# Design review: a minibinder against a Leptospira ankyrin repeat protein

Target, an ankyrin repeat protein from Leptospira: MGRHISDFSIYFASDRNMILTVLRSPKILEKLLQAGLDPNRIYGFKKNLLVNGRWIDGIEEDTFLILCLEDSNEASINSLQLLLKYGAKTDLAVKRYSLGKESLYSPHTALENPYYDFSRKRKIFTEWMKRRP

Starting binder: ERERERERERERELKSIAREFIKAIGVPPSSRRIFRAILSFLVVVVDPSLASELARNPSKLNFILN

Here is the predicted structure of the unmutated complex.
């Protein structure tokens, strides 16, 4: 499941802010999807990890869908619907780190987070799953 | 020829989207550095093959933006 750092654009290495800005601007997201944005592309971000007393470089992965589901800003609710409309896969897992360990993280993992009220996004996501052909 | 016109339309649309992006984040529209950073991001998310080329030849972004 790990990917070599050369497989990702270096332009996203430090933070997720430009992706979040797009997600919070559904009209911009829609234009990008129409222009060819792949809702299933995986983006890599550098992360320093403490492993056995040593700092090593790792890569944490994300998608627009996972970041959208985790975003508490209500402006991104319409972006969830757009991503699903344009074919975002609801079961695409990415590599994240939790408690110093590599783990698989999926849209379902994001919705199960007990610390956030995702009731509107959970409802949208669940209703989409019921209507898939 | 048709492909060249489609590429020019994509470039115009991405520049228009970059201007909307600048308005959304509230920075002055005259900031060429921020505009270039936003446009580079937009190109990469829309065309992943260009992302690989820009990693090998960063000066190509200046050519595309002009």
């Amino acid at each position: 499941m790990g990917r070599h750092i050369s497989d990702f654009s270096i332009y996203f290495a430090s933070d997720r802010n430009m992706i979040l800005t797009v997600l919070r601007s559904p009209k911009i997201l829609e234009k990008l999807l129409q222009a060819g944005l792949d809702p299933n592309r995986i983006y890599g971000f550098k992360k320093n990890l403490l492993v056995n007393g040593r700092w090593i470089d790792g890569i944490e992965e994300d998608t627009f869908l996972i970041l959208c589901l985790e975003d508490s800003n209500e402006a991104s609710i319409n972006s969830l619907q757009l991503l699903l409309k344009y074919g975002a896969k609801t079961d695409l897992a990415v590599k994240r780190y939790s408690l110093g360990k590599e783990s698989l993280y999926s849209p379902h993992t994001a919705l199960e987070n007990p610390y956030y009220d995702f009731s509107r996004k959970r409802k949208i996501f669940t209703e989409w799953m019921k209507r898939r052909p | 020829e048709r492909e060249r016109e489609r590429e020019r339309e994509r470039e115009r649309e991405l520049k228009s989207i970059a201007r909307e992006f600048i308005k959304a984040i509230g920075v002055p529209p005259s900031s060429r550095r921020i505009f270039r950073a936003i446009l580079s991001f937009l190109v990469v998310v829309v065309d992943p093959s260009l992302a690989s080329e820009l990693a090998r030849n960063p000066s190509k972004l200046n050519f595309i933006l002009n």

All structures and binding effects described here were computed; none were measured.

## 1. F21L and V45F

Modeled together, F21L and V45F appeared to impair binding severely relative to the parent, here the starting binder. L21 kept target V22 but traded M18 and T21 for I28, while F45 added target I19. The binder shifted and its F41 left target V22, suggesting that the added bulk came at the expense of existing packing.

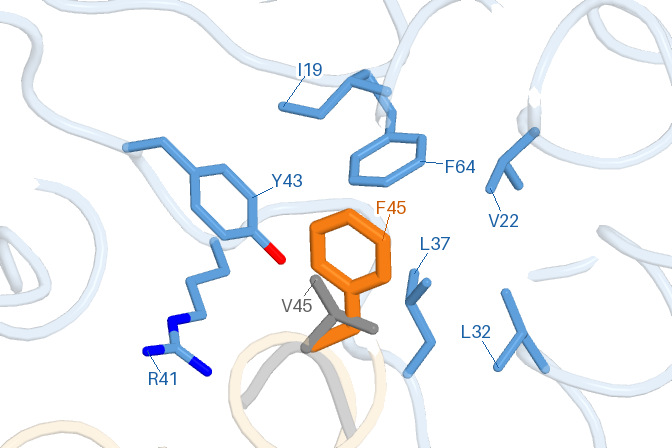
V45F near target I19, L37, Y43 and F64, with the old side chain gray, the new one orange and target residues blue. The close-ups each come from a single predicted structure, whose polar contacts are dashed; the discussion ignores those that don't recur across predictions.

## 2. A24K and V45F

The A24K, V45F mutant was classified by prediction as strongly affinity-reducing. In the parent, A24 grazed target S25 and I28, and V45 sat against target L37, Y43 and F64. The mutant could not be placed reliably. Both poor designs contained F45, which implicated the ring without isolating it.

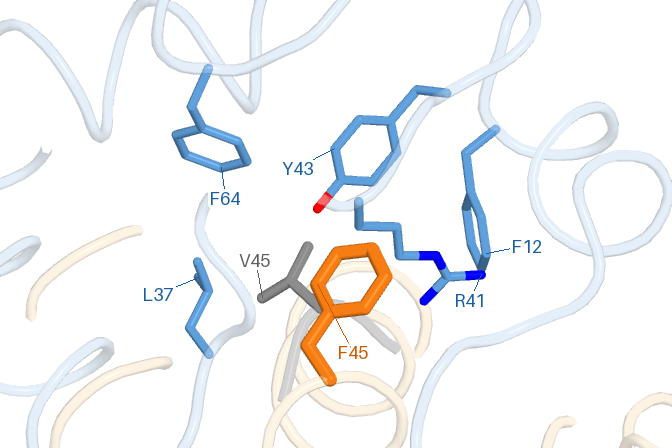
V45F beside target L37, Y43 and F64.

## 3. A24E and V45I

The takeaway for A24E with V45I was that predicted binding improved. On helix 1, E24 settled against target S25, which alanine had only brushed. On helix 2, I45 kept target L37 and Y43 but lost F64. Binder E13, F21 and V46 gained target A35, I28 and L32, respectively, so both helices may have seated better. This design became the parent.

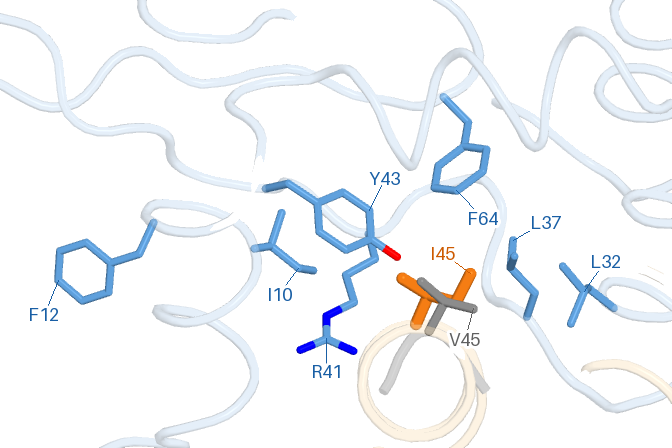
V45I among target L32, L37, Y43 and F64.

## 4. E13F, I17L and E24S

It seemed that E13F, I17L and E24S left predicted affinity much lower. Along helix 1, F13 added target K31 and L17 added target I28, but S24 only skimmed target S25. Binder E20 stopped packing against target K31, and binder R10 lost its hydrogen bond to the target A35 backbone. These losses may have outweighed the new hydrophobic contact.

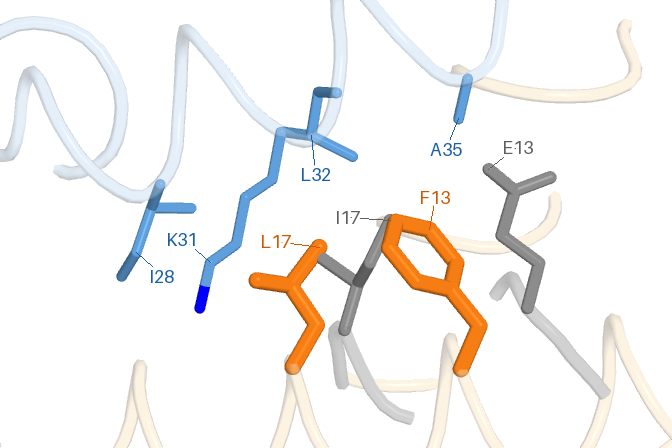
I17L and E13F facing target I28, K31, L32 and A35.

## 5. I25H and F41M

With I25H and F41M, computed binding went down sharply. H25 hydrogen-bonded to target S25, whereas I25 had grazed target T21. F41 had covered target M18, I19 and V22, but M41 retained only M18 as the binder shifted. A flexible methionine was plausibly a poor replacement for a broad ring on this hydrophobic patch.

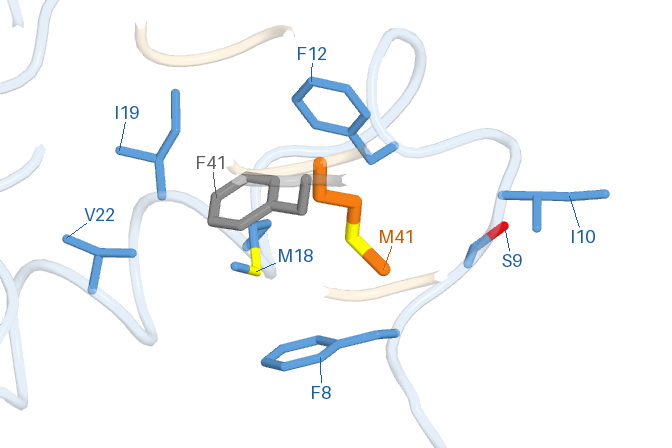
F41M near target M18, I19 and V22.

## 6. E13S and F41Y

The variant carrying E13S and F41Y was predicted to be affinity-lowering. The shorter S13 largely released target A35, and Y41 exchanged target I19 and V22 for F12. The binder moved, drawing its I45 off target L37. Tyrosine's hydroxyl may have suited the nonpolar patch poorly, although E13S could also have contributed.

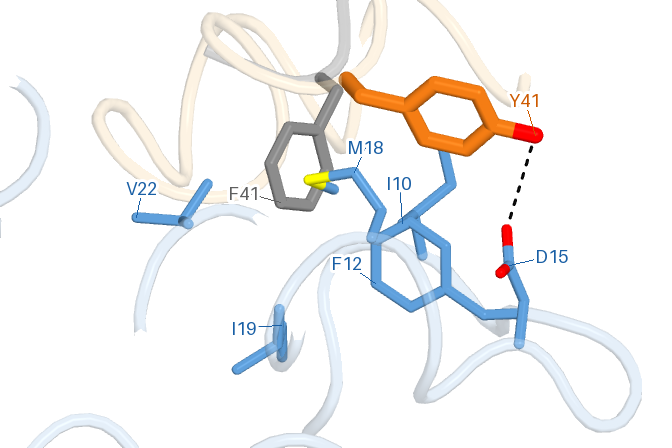
F41Y beside target F12, M18, I19 and V22.

## 7. E20L and E24I

When modeled, E20L with E24I appeared to impair binding greatly. In the parent, E20 lay against target I28 and formed a salt bridge with target K31, while E24 touched target S25. No dependable complex emerged. Leucine cannot pair with lysine's charge, making the missing salt bridge a reasonable suspect.

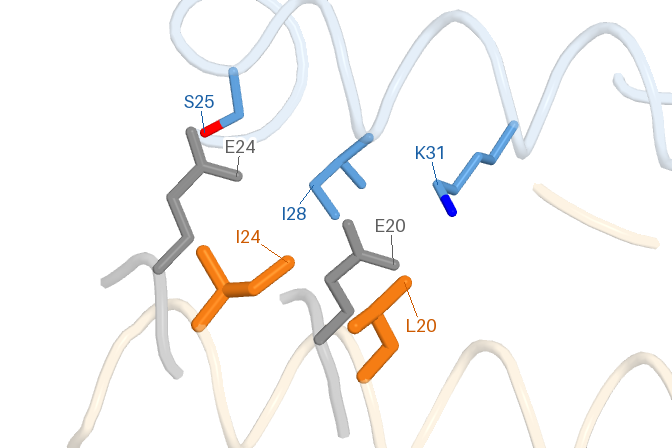
E20L and E24I overlaid on the parent's pose, near target S25, I28 and K31.

## 8. I25Q and L42F

For the I25Q, L42F mutant, the computed classification was affinity-enhancing. Q25 replaced a marginal contact with target T21 by a hydrogen bond to target S25, and F42 met target L32 as leucine had. In the shifted complex, binder E24 also bonded to target S25, and binder I17 reached target I28. Polar pairing, the larger ring or both may have helped. Both substitutions were carried forward.

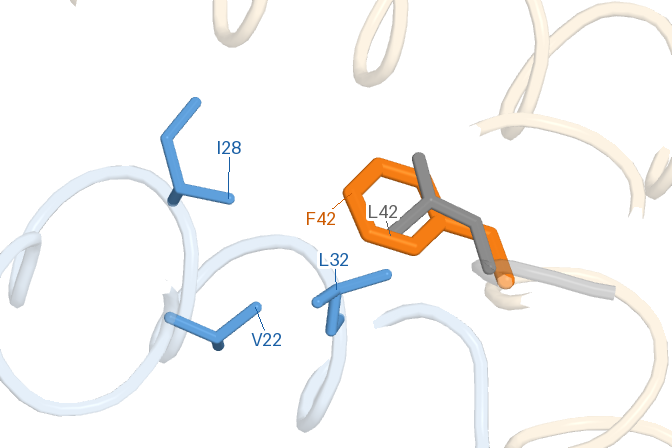
L42F facing target V22, I28 and L32.

## 9. I17D and V46E

For I17D with V46E, the takeaway was a steep deterioration in predicted binding. I17 had rested on target I28, K31 and L32, and V46 on target A35, G36 and L37. The variant had no trustworthy placement, consistent with the cost of burying carboxylates against mostly nonpolar surfaces.

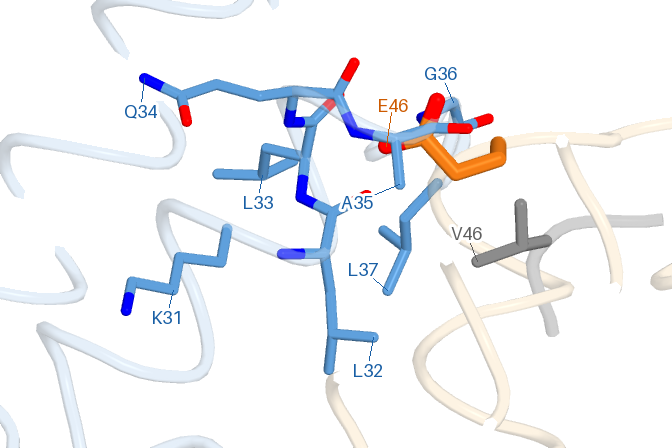
V46E overlaid on the parent's pose, near target L32, A35, G36 and L37.

## 10. E13Q, S49P and L54I

Together, E13Q, S49P and L54I seemed to leave modeled affinity higher. Q13 touched target A35 as glutamate had, and positions 49 and 54, on binder helix 3, made no lasting target contact before or after. The binder shifted and its V46 regained target L32, but the contacts did not reveal which substitution mattered. All three entered the parent.

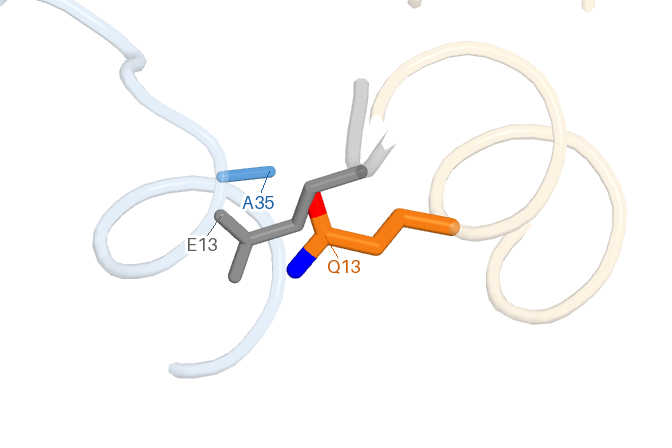
E13Q beside target A35.

## 11. F41R and P48R

Predicted binding went far down with F41R and P48R. F41 had lain against target M18 and I19, and P48 against target R41. The new complex was too uncertain to interpret. Charge on the hydrophobic patch and repulsion from target R41 were both plausible causes.

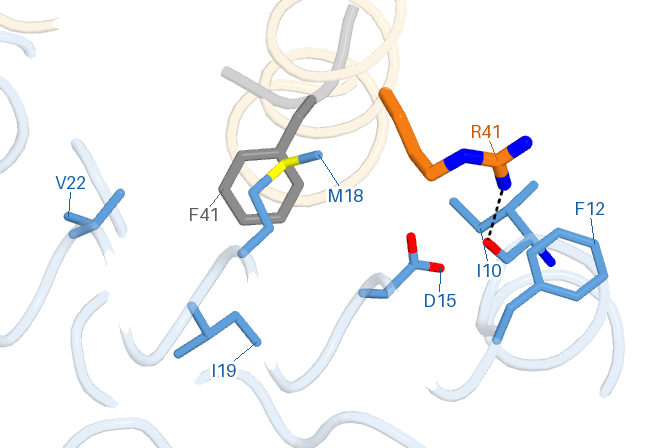
F41R near target M18, I19 and V22.

## 12. E20W and F42W

The E20W, F42W variant was annotated in the predictions as strongly affinity-lowering. W20 still touched target K31 but gave up the salt bridge and target I28, while W42 met target A35 instead of L32. The binder adopted a different pose, suggesting that the previous one could not accommodate one or both indoles.

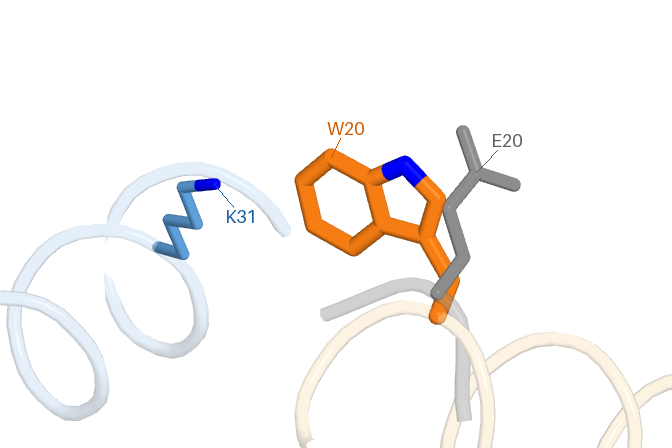
E20W beside target K31, with the parent overlaid on the new pose.

## 13. F42P, A55Y and R56K

This design modeled F42P, A55Y and R56K, which appeared to weaken binding drastically. F42 had contacted target L32, whereas binder A55 and R56 had no stable partners. No reliable arrangement was found. Proline removed the ring and a backbone hydrogen-bond donor, and may have distorted helix 2.

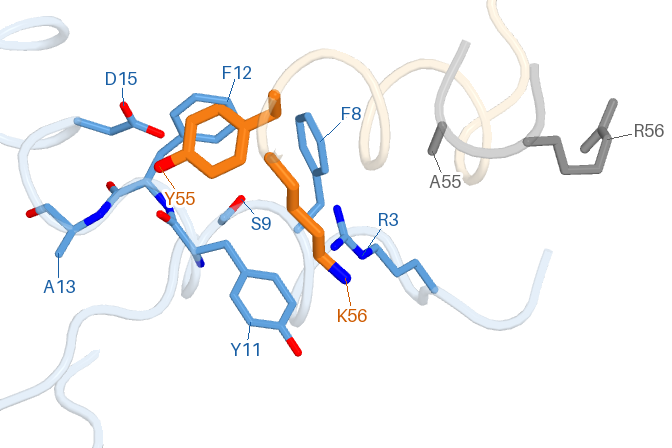
A55Y and R56K overlaid on the parent's pose, near target F8, Y11 and F12.

## 14. L14Y, Q25N and V44I

The L14Y, Q25N, V44I mutant was classed as roughly neutral for predicted affinity. Y14 stayed peripheral, near target A35. N25 hydrogen-bonded to target S25, whereas the parent's Q25 lay against target T21, and I44 made a backbone hydrogen bond to target R41, which valine had grazed. Binder E24 and I17 lost their bond to target S25 and contact with I28, respectively, perhaps cancelling the gains. The parent was retained.

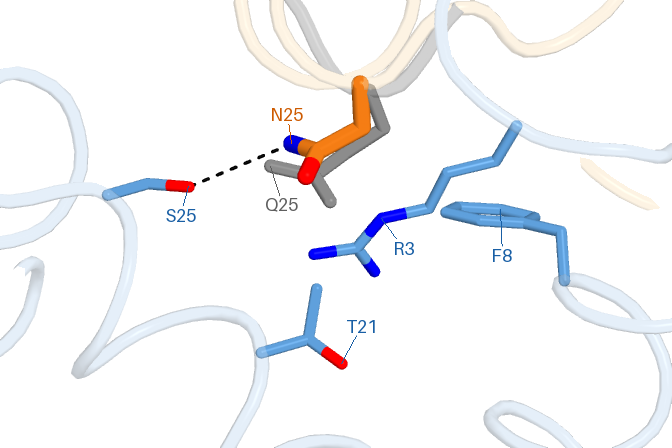
Q25N near target T21 and S25, with the parent overlaid on the new pose.

## 15. F42S and A55H

The upshot of F42S with A55H was that computed binding deteriorated greatly. S42 lost the ring's contact with target L32, and binder I17, I45 and V46 shed packing as the complex shifted. The previously unengaged position 55 now touched target D7 and F8 and hydrogen-bonded to their backbone, apparently without making up for the hydrophobic losses.

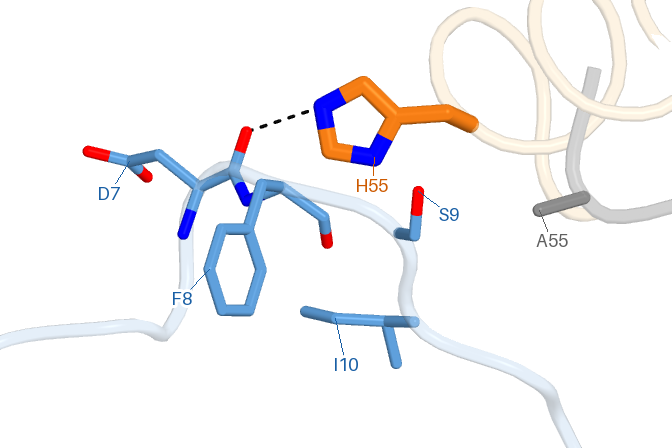
A55H near target D7 and F8, with the parent overlaid on the new pose.

## 16. I45Y and P48D

It appeared that I45Y and P48D left expected affinity lower. Y45 added target I19 and F64, and D48 turned proline's packing against target R41 into a salt bridge. However, the binder moved, its F41 leaving target I19 and its V46 leaving target L32. As in design 1, a ring at 45 may have displaced its neighbors.

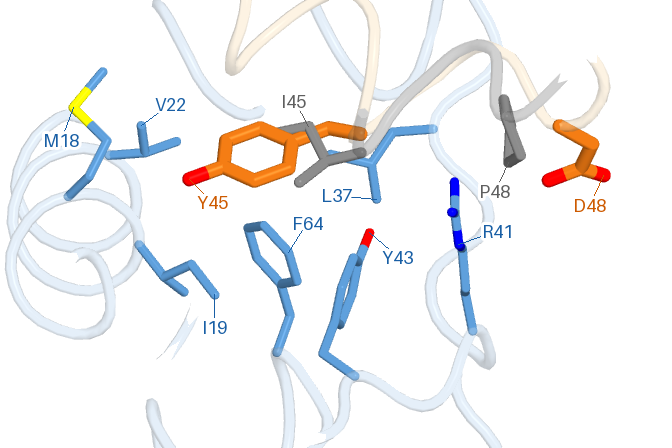
I45Y and P48D among target I19, L37, R41, Y43 and F64.

## 17. L14Y and A55L

With L14Y and A55L, predicted binding essentially stayed put. L14 had brushed target L32 and A35, and Y14 brushed only A35. Position 55 remained unengaged. Both binder sites seemed too peripheral for these substitutions to matter, and neither was kept.

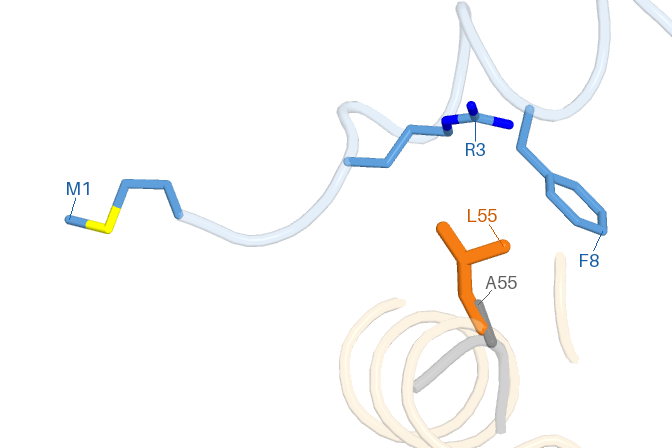
A55L with target M1, R3 and F8.

## 18. E24K and I45V

The E24K, I45V variant was predicted to be approximately affinity-preserving. K24 exchanged the hydrogen bond to target S25 for packing against target I28. V45 held target L37 and Y43 and added F64, suggesting that either β-branched residue could fit. The parent remained unchanged.

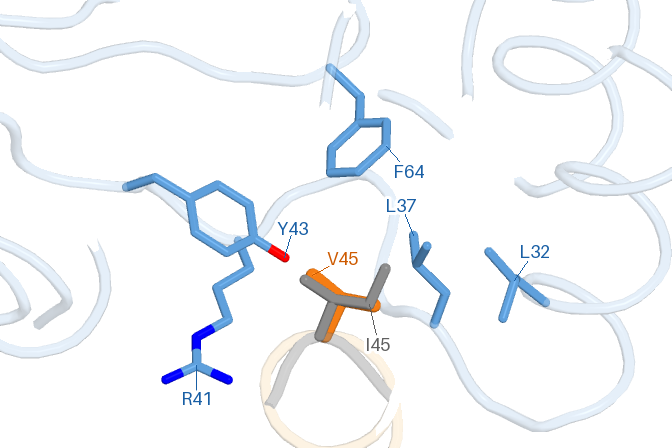
I45V beside target L37, Y43 and F64.

## 19. R10W and I45M

Modeling R10W with I45M indicated impaired binding. W10 just reached target A35, where the parent's arginine had no persistent contact. M45 kept target L37 but swapped Y43 for F64, and binder V46 lost target L32. Methionine may have braced this region less well than isoleucine.

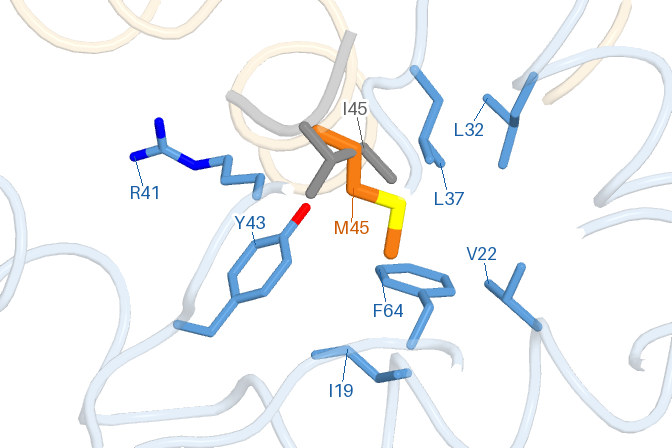
I45M among target L32, L37, Y43 and F64.

## What the target wants from a binder

Design 10 was the best overall, with far better predicted binding than the start. It carried E13Q, A24E, I25Q, L42F, V45I, S49P and L54I, and its interface was modeled with confidence.

Final binder: ERERERERERERQLKSIAREFIKEQGVPPSSRRIFRAILSFFVVIVDPPLASEIARNPSKLNFILN

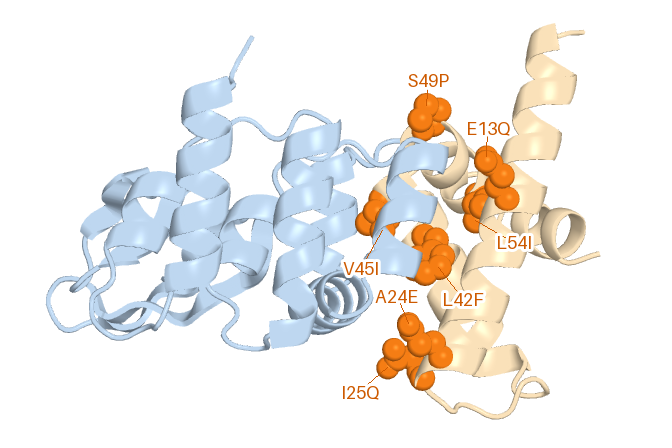
The final complex, with the target pale blue, the binder pale orange and side chains that differ from the start as orange spheres.

The predictions favored a hydrophobic face spanning two binder helices, although every design combined substitutions, so individual preferences remained inferences. On helix 1, aliphatic I17 covered target I28, K31 and L32, and aromatic F21 covered target T21, V22 and I28. On helix 2, phenylalanine suited position 41, against target M18 and I19, and position 42, against target L32. Isoleucine or valine suited position 45, beside target L37 and Y43, while small, nonpolar V46 fitted against target L32 and A35 through L37.

Around that face, the predictions favored acidic E20 paired with target K31, polar residues at 24 and 25 near target S25 and T21, Q13 beside target A35, and P48 against target R41. They disfavored designs with charge at binder positions 17, 41 or 46, no carboxylate at 20, methionine or tyrosine at 41, serine, proline or tryptophan at 42, or an aromatic residue or methionine at 45. New polar contacts did not by themselves ensure better predicted binding when hydrophobic packing was lost.